The surface this binder covers is made mostly of helices and loops, with a few strand residues alongside, and it mixes polar groups with hydrophobic patches. It belongs to a PAS domain S-box protein from Enterobacteriaceae, and the binder is a nanobody whose three variable loops are CDR1, CDR2 and CDR3. All structures here are predictions, and the binding outcomes are computed from them rather than measured.

Target sequence: MVMYAFRTERKHITESESRFRNAMEYSAIGMALVGTEGQWLQVNKSLSHFLGYSQDELRTMTFQQLTWPEDLNNDLEQLNMLVRGDINSYSMEKRYYTRNGDVVWALLAVSLVRHKDNKPLYFITQIEDINDLK

Starting binder: EVQLVESGGGLVQPGGSLRLSCVGSGRLISSNALGWYRQAPGQEPEFLARILKGGRTQYADSVKGRFTISRDLAKSTVYLQMDYLKPEDTAVYYCNADIPSELRLAWGQGTQVTVSS

Computed backbone of the complex, before any changes:
């Protein structure tokens, strides 16, 4: 039955997508998918809590807008090395502005996902709160 | 070609006021976040103020209440109004633009501000 096989495959894809979404959403560390122009494409609950913005608000913003200005140039330099392929990932300590205007420290880790033709697709980011270590 | 040109620097007495201007080429001022920084000799650059694309502003604590960032989209210009100037404010002042589509910052050439004691 073609209809049955199609419905079974669709259900499996939906279940797989749900498991991936839940693994990201409920991680104790902030996680995000970031577009090639810096837009927050997807953000998890931990990141939303850390920055004090809703997930919907973050999706209207860029990481550049939230990065402490004195840390932004270094982050962009590393990001451009990643885009060029000079490095495969990077990590750095940097500061973010929260919704309340507070400045908070994080450990950022970034990697890049590429299309089959090697063009950048999006960044995978982890943003760990390190204020207790500061 | 991306260009930012600062002007309005000069010599001013302590307690005085000065307004810096930064003219941007093309759509720089309307399309990007703009910021003001300063650098004194032998010092690292210091963030002062930033205006986001939507008009929201951010300030460093060291200048909050004394400095005001603003912009005039029709004139493609961003301003830094500096009040109650102190000798410690002596520096070269730079504007910059955050260009997310190019994942980079663009900088102006700077304008000197000297506050004589």
């Amino acid at each position: 039955m073609v209809m049955y096989a199609f419905r079974t495959e669709r259900k499996h894809i939906t279940e797989s997508e749900s498991r991936f979404r839940n693994a990201m959403e409920y991680s104790a560390i902030g996680m995000a998918l970031v577009g090639t122009e810096g837009q927050w494409l997807q953000v998890n609950k931990s990141l939303s809590h850390f920055l004090g913005y809703s997930q919907d608000e973050l999706r209207t913003m860029t990481f550049q807008q939230l990065t402490w200005p004195e840390d932004l140039n270094n982050d962009l330099e590393q990001l451009n090395m990643l885009v060029r392929g000079d490095i495969n990932s990077y990590s750095m300590e940097k500061r973010y502005y929260t919704r309340n205007g507070d400045v908070v420290w994080a450990l950022l880790a970034v990697s890049l996902v590429r299309h089959k033709d090697n063009k950048p697709l999006y960044f995978i980011t982890q943003i760990e709160d390190i204020n207790d270590l500061k | 070609e991306v260009q930012l040109v600062e002007s309005g620097g000069g010599l001013v007495q302590p307690g005085g006021s000065l307004r810096l201007s930064c003219v941007g080429s093309g759509r720089l001022i309307s399309s990007n976040a703009l910021g003001w920084y300063r650098q004194a000799p032998g010092q690292e650059p210091e963030f002062l103020a930033r205006i986001l694309k939507g008009g929201r502003t951010q300030y460093a604590d060291s200048v909050k209440g004394r400095f005001t960032i603003s912009r005039d989209l029709a004139k493609s210009t961003v301003y830094l109004q500096m009040d109650y100037l102190k000798p410690e404010d002596t520096a070269v002042y730079y504007c910059n633009a955050d260009i997310p589509s190019e994942l980079r910052l663009a900088w102006g050439q700077g304008t000197q501000v000297t506050v004589s004691s």

Residues are numbered sequentially along each chain, not by an antibody scheme. Every edit is made to the binder, and each design is built on and compared with the incumbent, the best design so far.

## Design 1: I99->L

Problem: Binder I99, in CDR3, has no steady contact with the target. Give me a call on I99->L: keep, cut, or indifferent?

Solution: Cut; predicted binding worsens. The variant cannot be placed reliably, so contacts offer no explanation. Moving the side chain's branch point may alter the loop's shape.

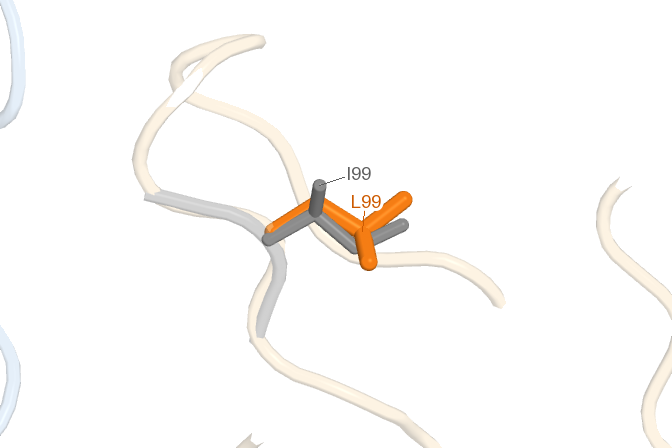
I99->L, with no target residue near enough to draw; close-ups show the old side chain in gray, the new in orange and target residues in blue. The close-ups each come from a single predicted structure, whose polar contacts are dashed; the text goes by what most predictions agree on, which may be fewer bonds.

## Design 2: R50->Y and E102->D

Problem: Binder R50, in CDR2, hydrogen-bonds to the backbone of target Q64, Q65 and T67 and rests against P69. Binder E102, in CDR3, grazes target N80. Would ordering R50->Y with E102->D give me a better binder than I have now?

Solution: No, a far worse one is predicted, with no dependable binding position. Tyrosine probably cannot replace arginine's hydrogen bonds, though this pairing cannot separate the two edits.

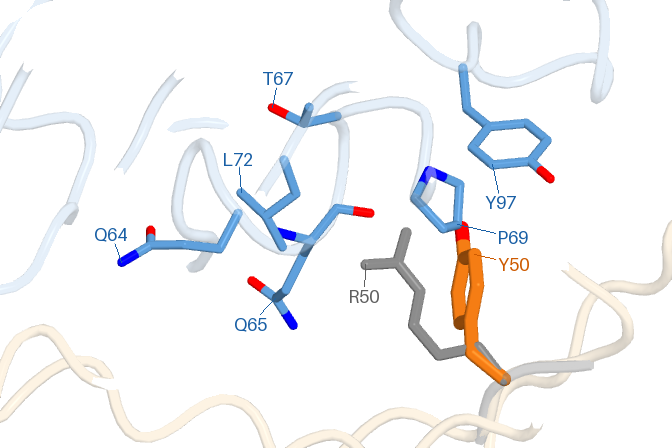
R50->Y laid onto the incumbent's pose, with target Q64, Q65, T67, P69, L72 and Y97.

## Design 3: N32->R

Problem: Binder N32, in CDR1, makes no lasting target contact. May I ask whether N32->R is bad news for binding?

Solution: Yes, very bad news in the prediction, and the complex becomes uncertain. A long, charged side chain may not fit here, but no contact shows this.

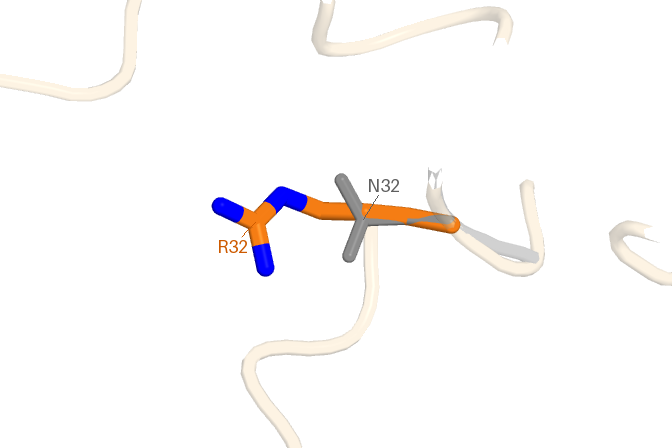
N32->R laid onto the incumbent's pose, with no target residue near enough to draw.

## Design 4: L52->I

Problem: Binder L52, in CDR2, just brushes target Q65. True or false: relative to the incumbent, L52->I would favor binding.

Solution: False; predicted binding is about the same, and the incumbent stays. Isoleucine brushes Q65 too, so these equally sized hydrophobic residues seem interchangeable here.

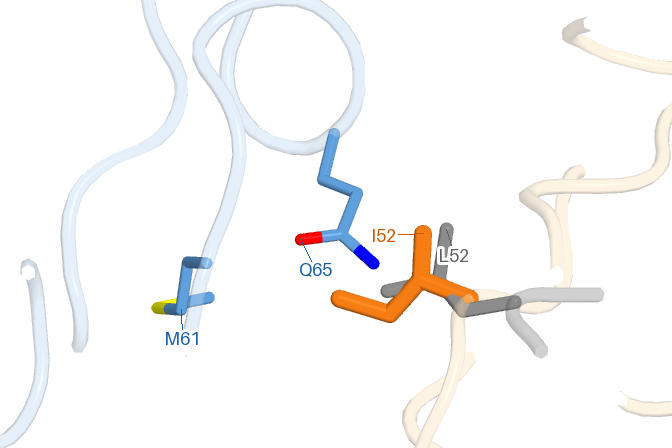
L52->I beside target M61 and Q65.

## Design 5: A33->I

Problem: Binder A33, in CDR1, does not consistently touch the target. What's the effect of A33->I on binding?

Solution: Negative, and strongly so, by prediction. No trustworthy arrangement of the two proteins emerges. Perhaps the surroundings, as they stand in this design, cannot absorb the extra bulk.

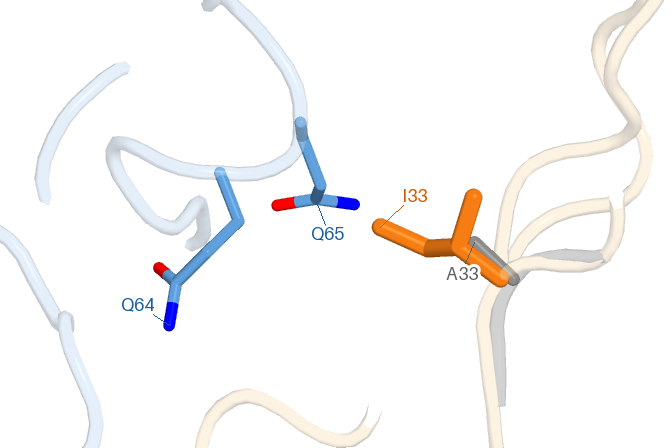
A33->I laid onto the incumbent's pose, near target Q64 and Q65.

## Design 6: S30->D

Problem: Binder S30, in CDR1, has no regular partner on the target. Your call on S30->D: keep, cut, or indifferent?

Solution: Keep; predicted binding improves, and this becomes the incumbent. D30 finds no partner either, but nearby binder N32 now packs against and hydrogen-bonds to target T62, while its backbone bonds to Q65. Aspartate plausibly acts indirectly, settling CDR1 so that its neighbor meets these polar residues.

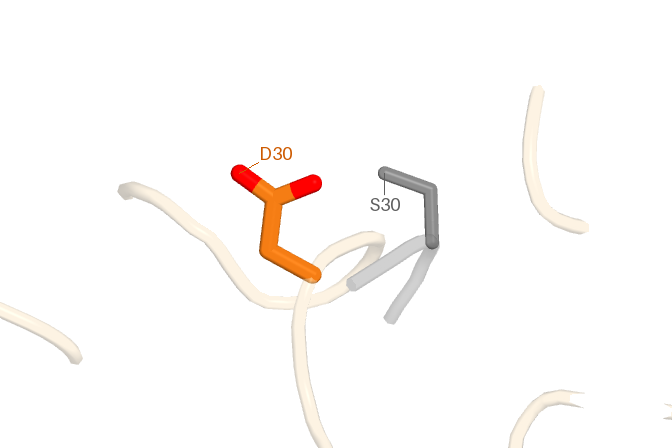
S30->D, with the old binder laid onto the new pose and no target residue near enough to draw.

## Design 7: D98->R

Problem: Binder D98, in CDR3, lies against target Q64. Would ordering D98->R give me a better binder?

Solution: No, the expected result is a far worse binder, with its position on the target unresolved. The edit both reverses the charge and lengthens the side chain, and either might disturb the base of the loop.

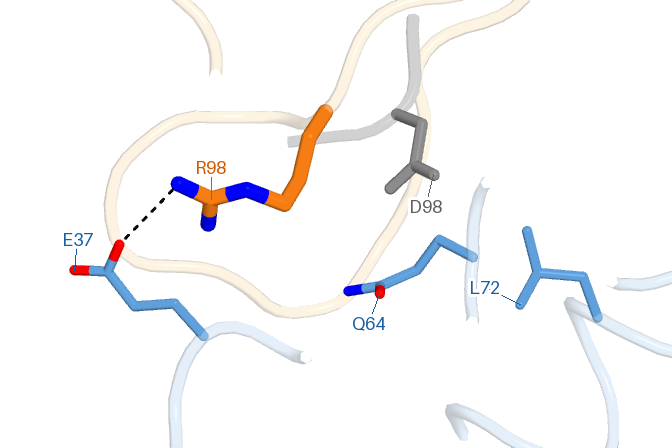
D98->R with target E37, Q64 and L72.

## Design 8: I29->S

Problem: Binder I29, in CDR1, makes no stable target contact. If you don't mind my asking, is I29->S bad news for binding?

Solution: No, it's good news for predicted binding, and S29 joins D30 in the incumbent. Serine makes no stable contact either, and binder F47 stops packing against target W68, so contacts do not explain the gain. A small polar residue may let CDR1 sit more comfortably.

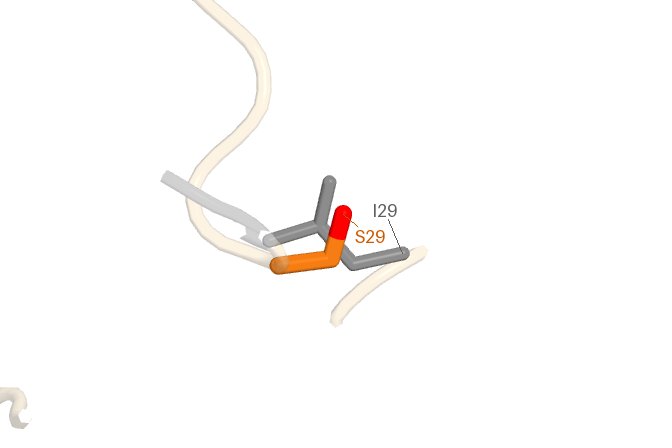
I29->S, with no target residue near enough to draw.

## Design 9: L105->T

Problem: Binder L105, in CDR3, leans on target N73 and L76. True or false: L105->T would favor binding over the incumbent.

Solution: False; it is predicted to disfavor binding heavily, leaving no reliable pose. Threonine is shorter and more polar, and probably cannot cover this helix surface as leucine does.

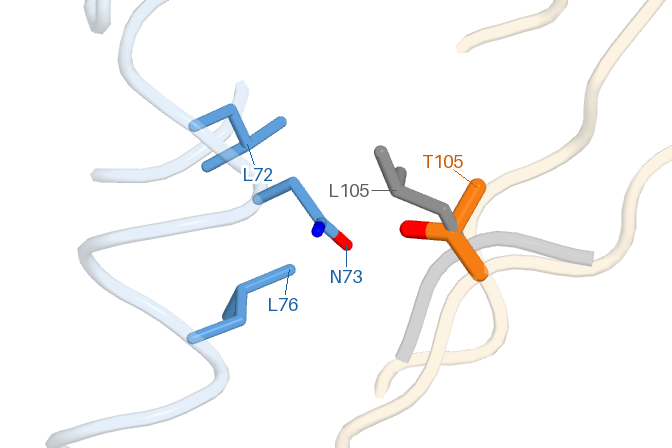
L105->T laid onto the incumbent's pose, with target L72, N73 and L76.

## Design 10: R104->D

Problem: Binder R104, in CDR3, only skims target L76. What does R104->D do for binding?

Solution: Negative, by a wide computed margin, and the binder's placement becomes doubtful. So slight a contact hardly explains this. Arginine may support the loop, or another acid may be unwelcome near a site that includes target E37 and E70.

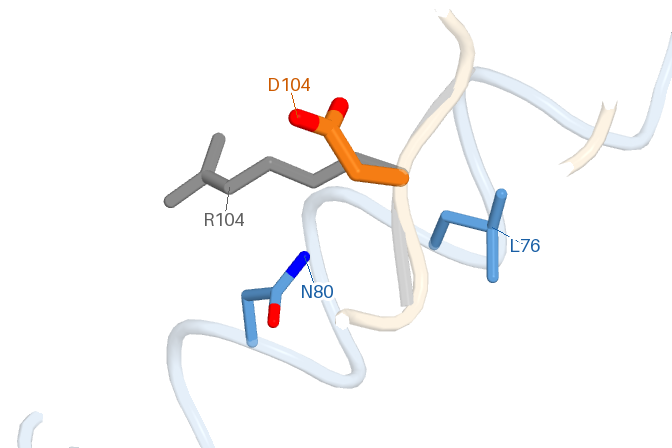
R104->D beside target L76 and N80.

## Design 11: R50->K and P100->A

Problem: Binder R50 bonds to the backbone of target Q64, Q65 and T67 and presses on Q65 and P69. Binder P100, in CDR3, sits against target E37. Give me a call on R50->K with P100->A: keep, cut, or indifferent?

Solution: Cut; modelled binding worsens greatly, and no convincing complex forms. Lysine keeps the charge but lacks arginine's broad fan of hydrogen-bond donors, while alanine gives up proline's rigidity. Either edit could be responsible.

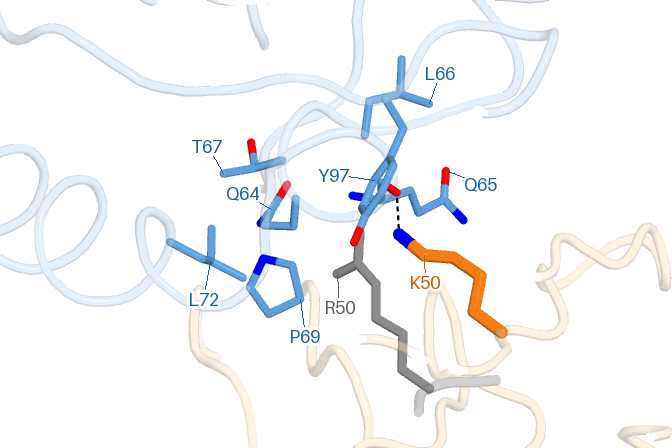
R50->K with target Q64 through T67, P69, L72 and Y97.

## Design 12: R50->L

Problem: The incumbent retains R50, with its bonds to the target backbone and its packing against Q65 and P69. Would ordering R50->L alone give me a better binder?

Solution: No, a far worse one by prediction, again without a secure pose. This time position 50 is isolated. Leucine's side chain donates no hydrogen bonds, and the tyrosine and lysine designs also fit the idea that the target's backbone carbonyls need arginine's reach and geometry.

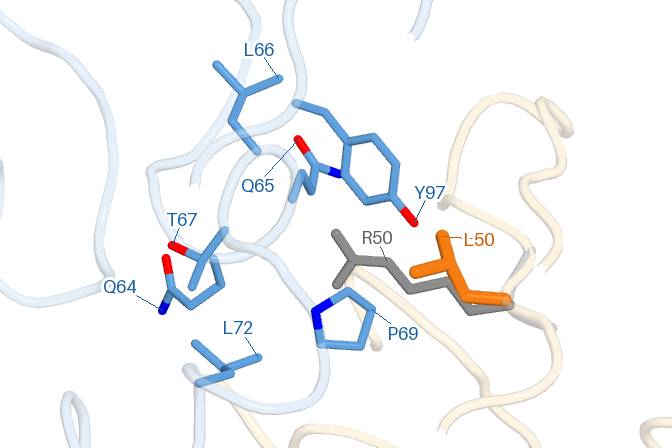
R50->L laid onto the incumbent's pose, with target Q64 through T67, P69, L72 and Y97.

## Design 13: L103->Y

Problem: Binder L103, in CDR3, nestles against target E37 and L79, and its backbone hydrogen-bonds to N80. May I ask whether L103->Y is bad news for binding?

Solution: Yes, predicted binding falls sharply. Tyrosine bonds to the backbone of target T36 and contacts T36, L79, N80 and V83, but the backbone bond to N80 goes, as does binder N32's packing against target Q65. The larger ring may win its contacts by pushing the binder out of position.

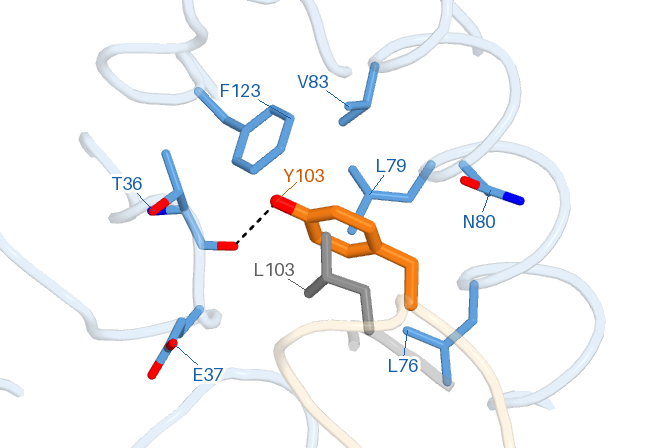
L103->Y among target T36, E37, L76, L79, N80, V83 and F123.

## Design 14: P100->V

Problem: Binder P100 rests on target E37. True or false: relative to the incumbent, P100->V would favor binding.

Solution: False; computed binding is far worse. Valine still touches E37, and binder F47 even regains target W68, so contacts leave the loss unexplained. Proline's ring restricts the backbone and may hold CDR3 in a useful shape.

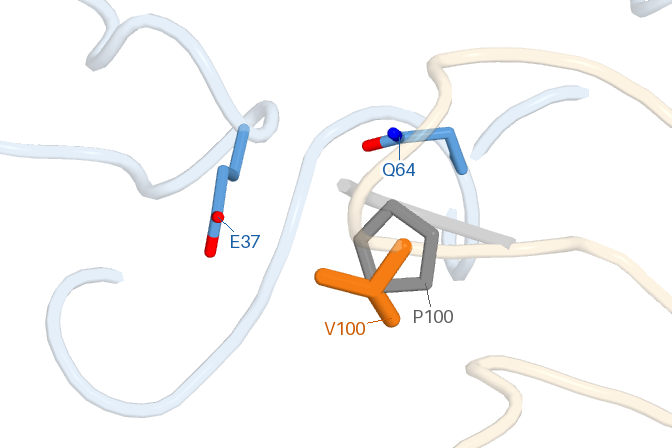
P100->V beside target E37 and Q64.

## Design 15: L103->V

Problem: Binder L103 meets target E37 and L79 with its side chain and N80 with its backbone. What's the effect of L103->V on binding?

Solution: Negative, with a large predicted loss. The backbone bond survives, but the side-chain packing disappears, and binder P100 loses target E37. With valine apparently too short and tyrosine too bulky, this spot seems to suit leucine's size and shape.

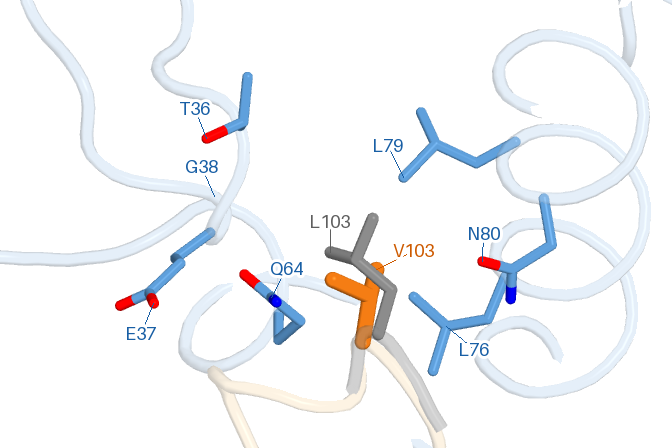
L103->V among target T36, E37, G38, Q64, L76, L79 and N80.

## Design 16: A33->I and L52->I

Problem: Binder A33 still lacks a steady contact, while binder L52 now packs against target Q65. Your call on A33->I with L52->I: keep, cut, or indifferent?

Solution: Keep; predicted binding improves, and both edits enter the incumbent. I33 reaches target L72, and I52 holds on to Q65. In CDR3, the backbone of E102 bonds to target N80, and L103 gains target L76 and F123. In exchange, binder N32 loses its backbone bond to target Q65, and binder D98 and P100 stop packing against target Q64 and E37, respectively.

The interface seems to shift toward hydrophobic contact. Yet on the starting binder, A33->I alone is far worse and L52->I is neutral. The difference could come from their pairing, from S29 and D30 now being in CDR1, or from both.

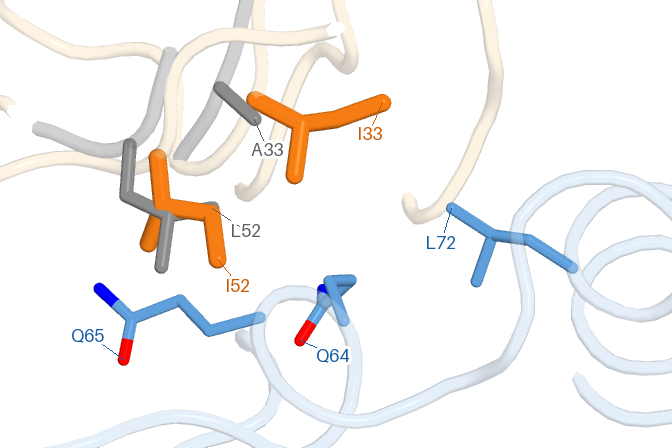
A33->I and L52->I with target Q64, Q65 and L72.

## Design 17: D98->W

Problem: Binder D98 now only grazes target Q64. Would ordering D98->W give me a better binder than I have now?

Solution: No, a far worse one is predicted, and its placement is uncertain. Tryptophan, like arginine, adds bulk and removes the negative charge. Aspartate's small size or its charge may therefore matter even when it scarcely meets the target.

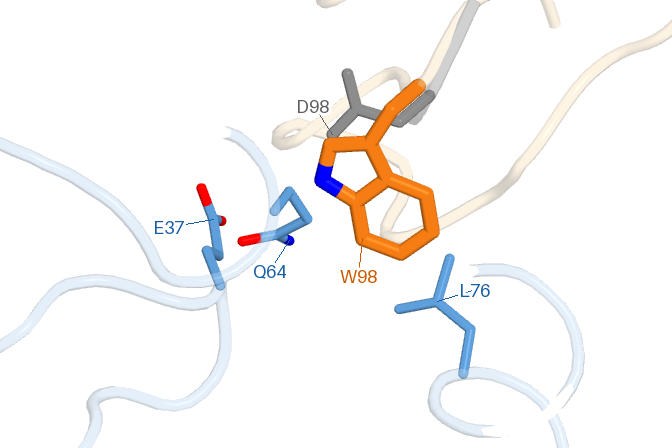
D98->W laid onto the incumbent's pose, with target E37, Q64 and L76.

## What this target wants

The best overall is design 16, which carries I29->S, S30->D, A33->I and L52->I. It is predicted to bind far better than the start, and its interface is modelled with confidence.

Final binder: EVQLVESGGGLVQPGGSLRLSCVGSGRLSDSNILGWYRQAPGQEPEFLARIIKGGRTQYADSVKGRFTISRDLAKSTVYLQMDYLKPEDTAVYYCNADIPSELRLAWGQGTQVTVSS

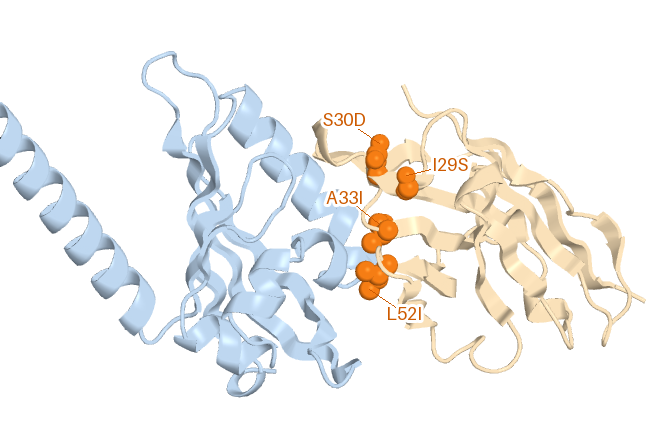
The whole final complex, with the target pale blue, the binder pale orange and side chains that differ from the start as orange spheres.

The predictions favor arginine at binder position 50, where it bonds to the backbone of target Q65 and T67 and lies against P69. Around it, binder Y37 and F47 hold target P69, with F47 also engaging E70, while binder R56 bonds to target Y53 and binder Q58 meets target Y97. These surrounding positions are never edited, so their tolerance is unknown.

In CDR3, the predictions favor leucine at 103, against target T36, E37, L76 and F123, and at 105, against target N73 and L76. The backbones of binder E102 and L103 bond to target N80. Binder D98, P100 and R104 appear worth retaining despite little direct contact, perhaps because they shape the loop.

In CDR1, they favor serine at 29 and aspartate at 30, with N32 facing target T62, Q64 and Q65. Isoleucine at 33 covers target L72, but is favored only in the design that also has I52, S29 and D30.

The predictions argue against replacing R50, putting arginine at 32, adding bulk at 98, removing proline at 100, resizing the leucine at 103, reversing the charge at 104, or making 105 short and polar.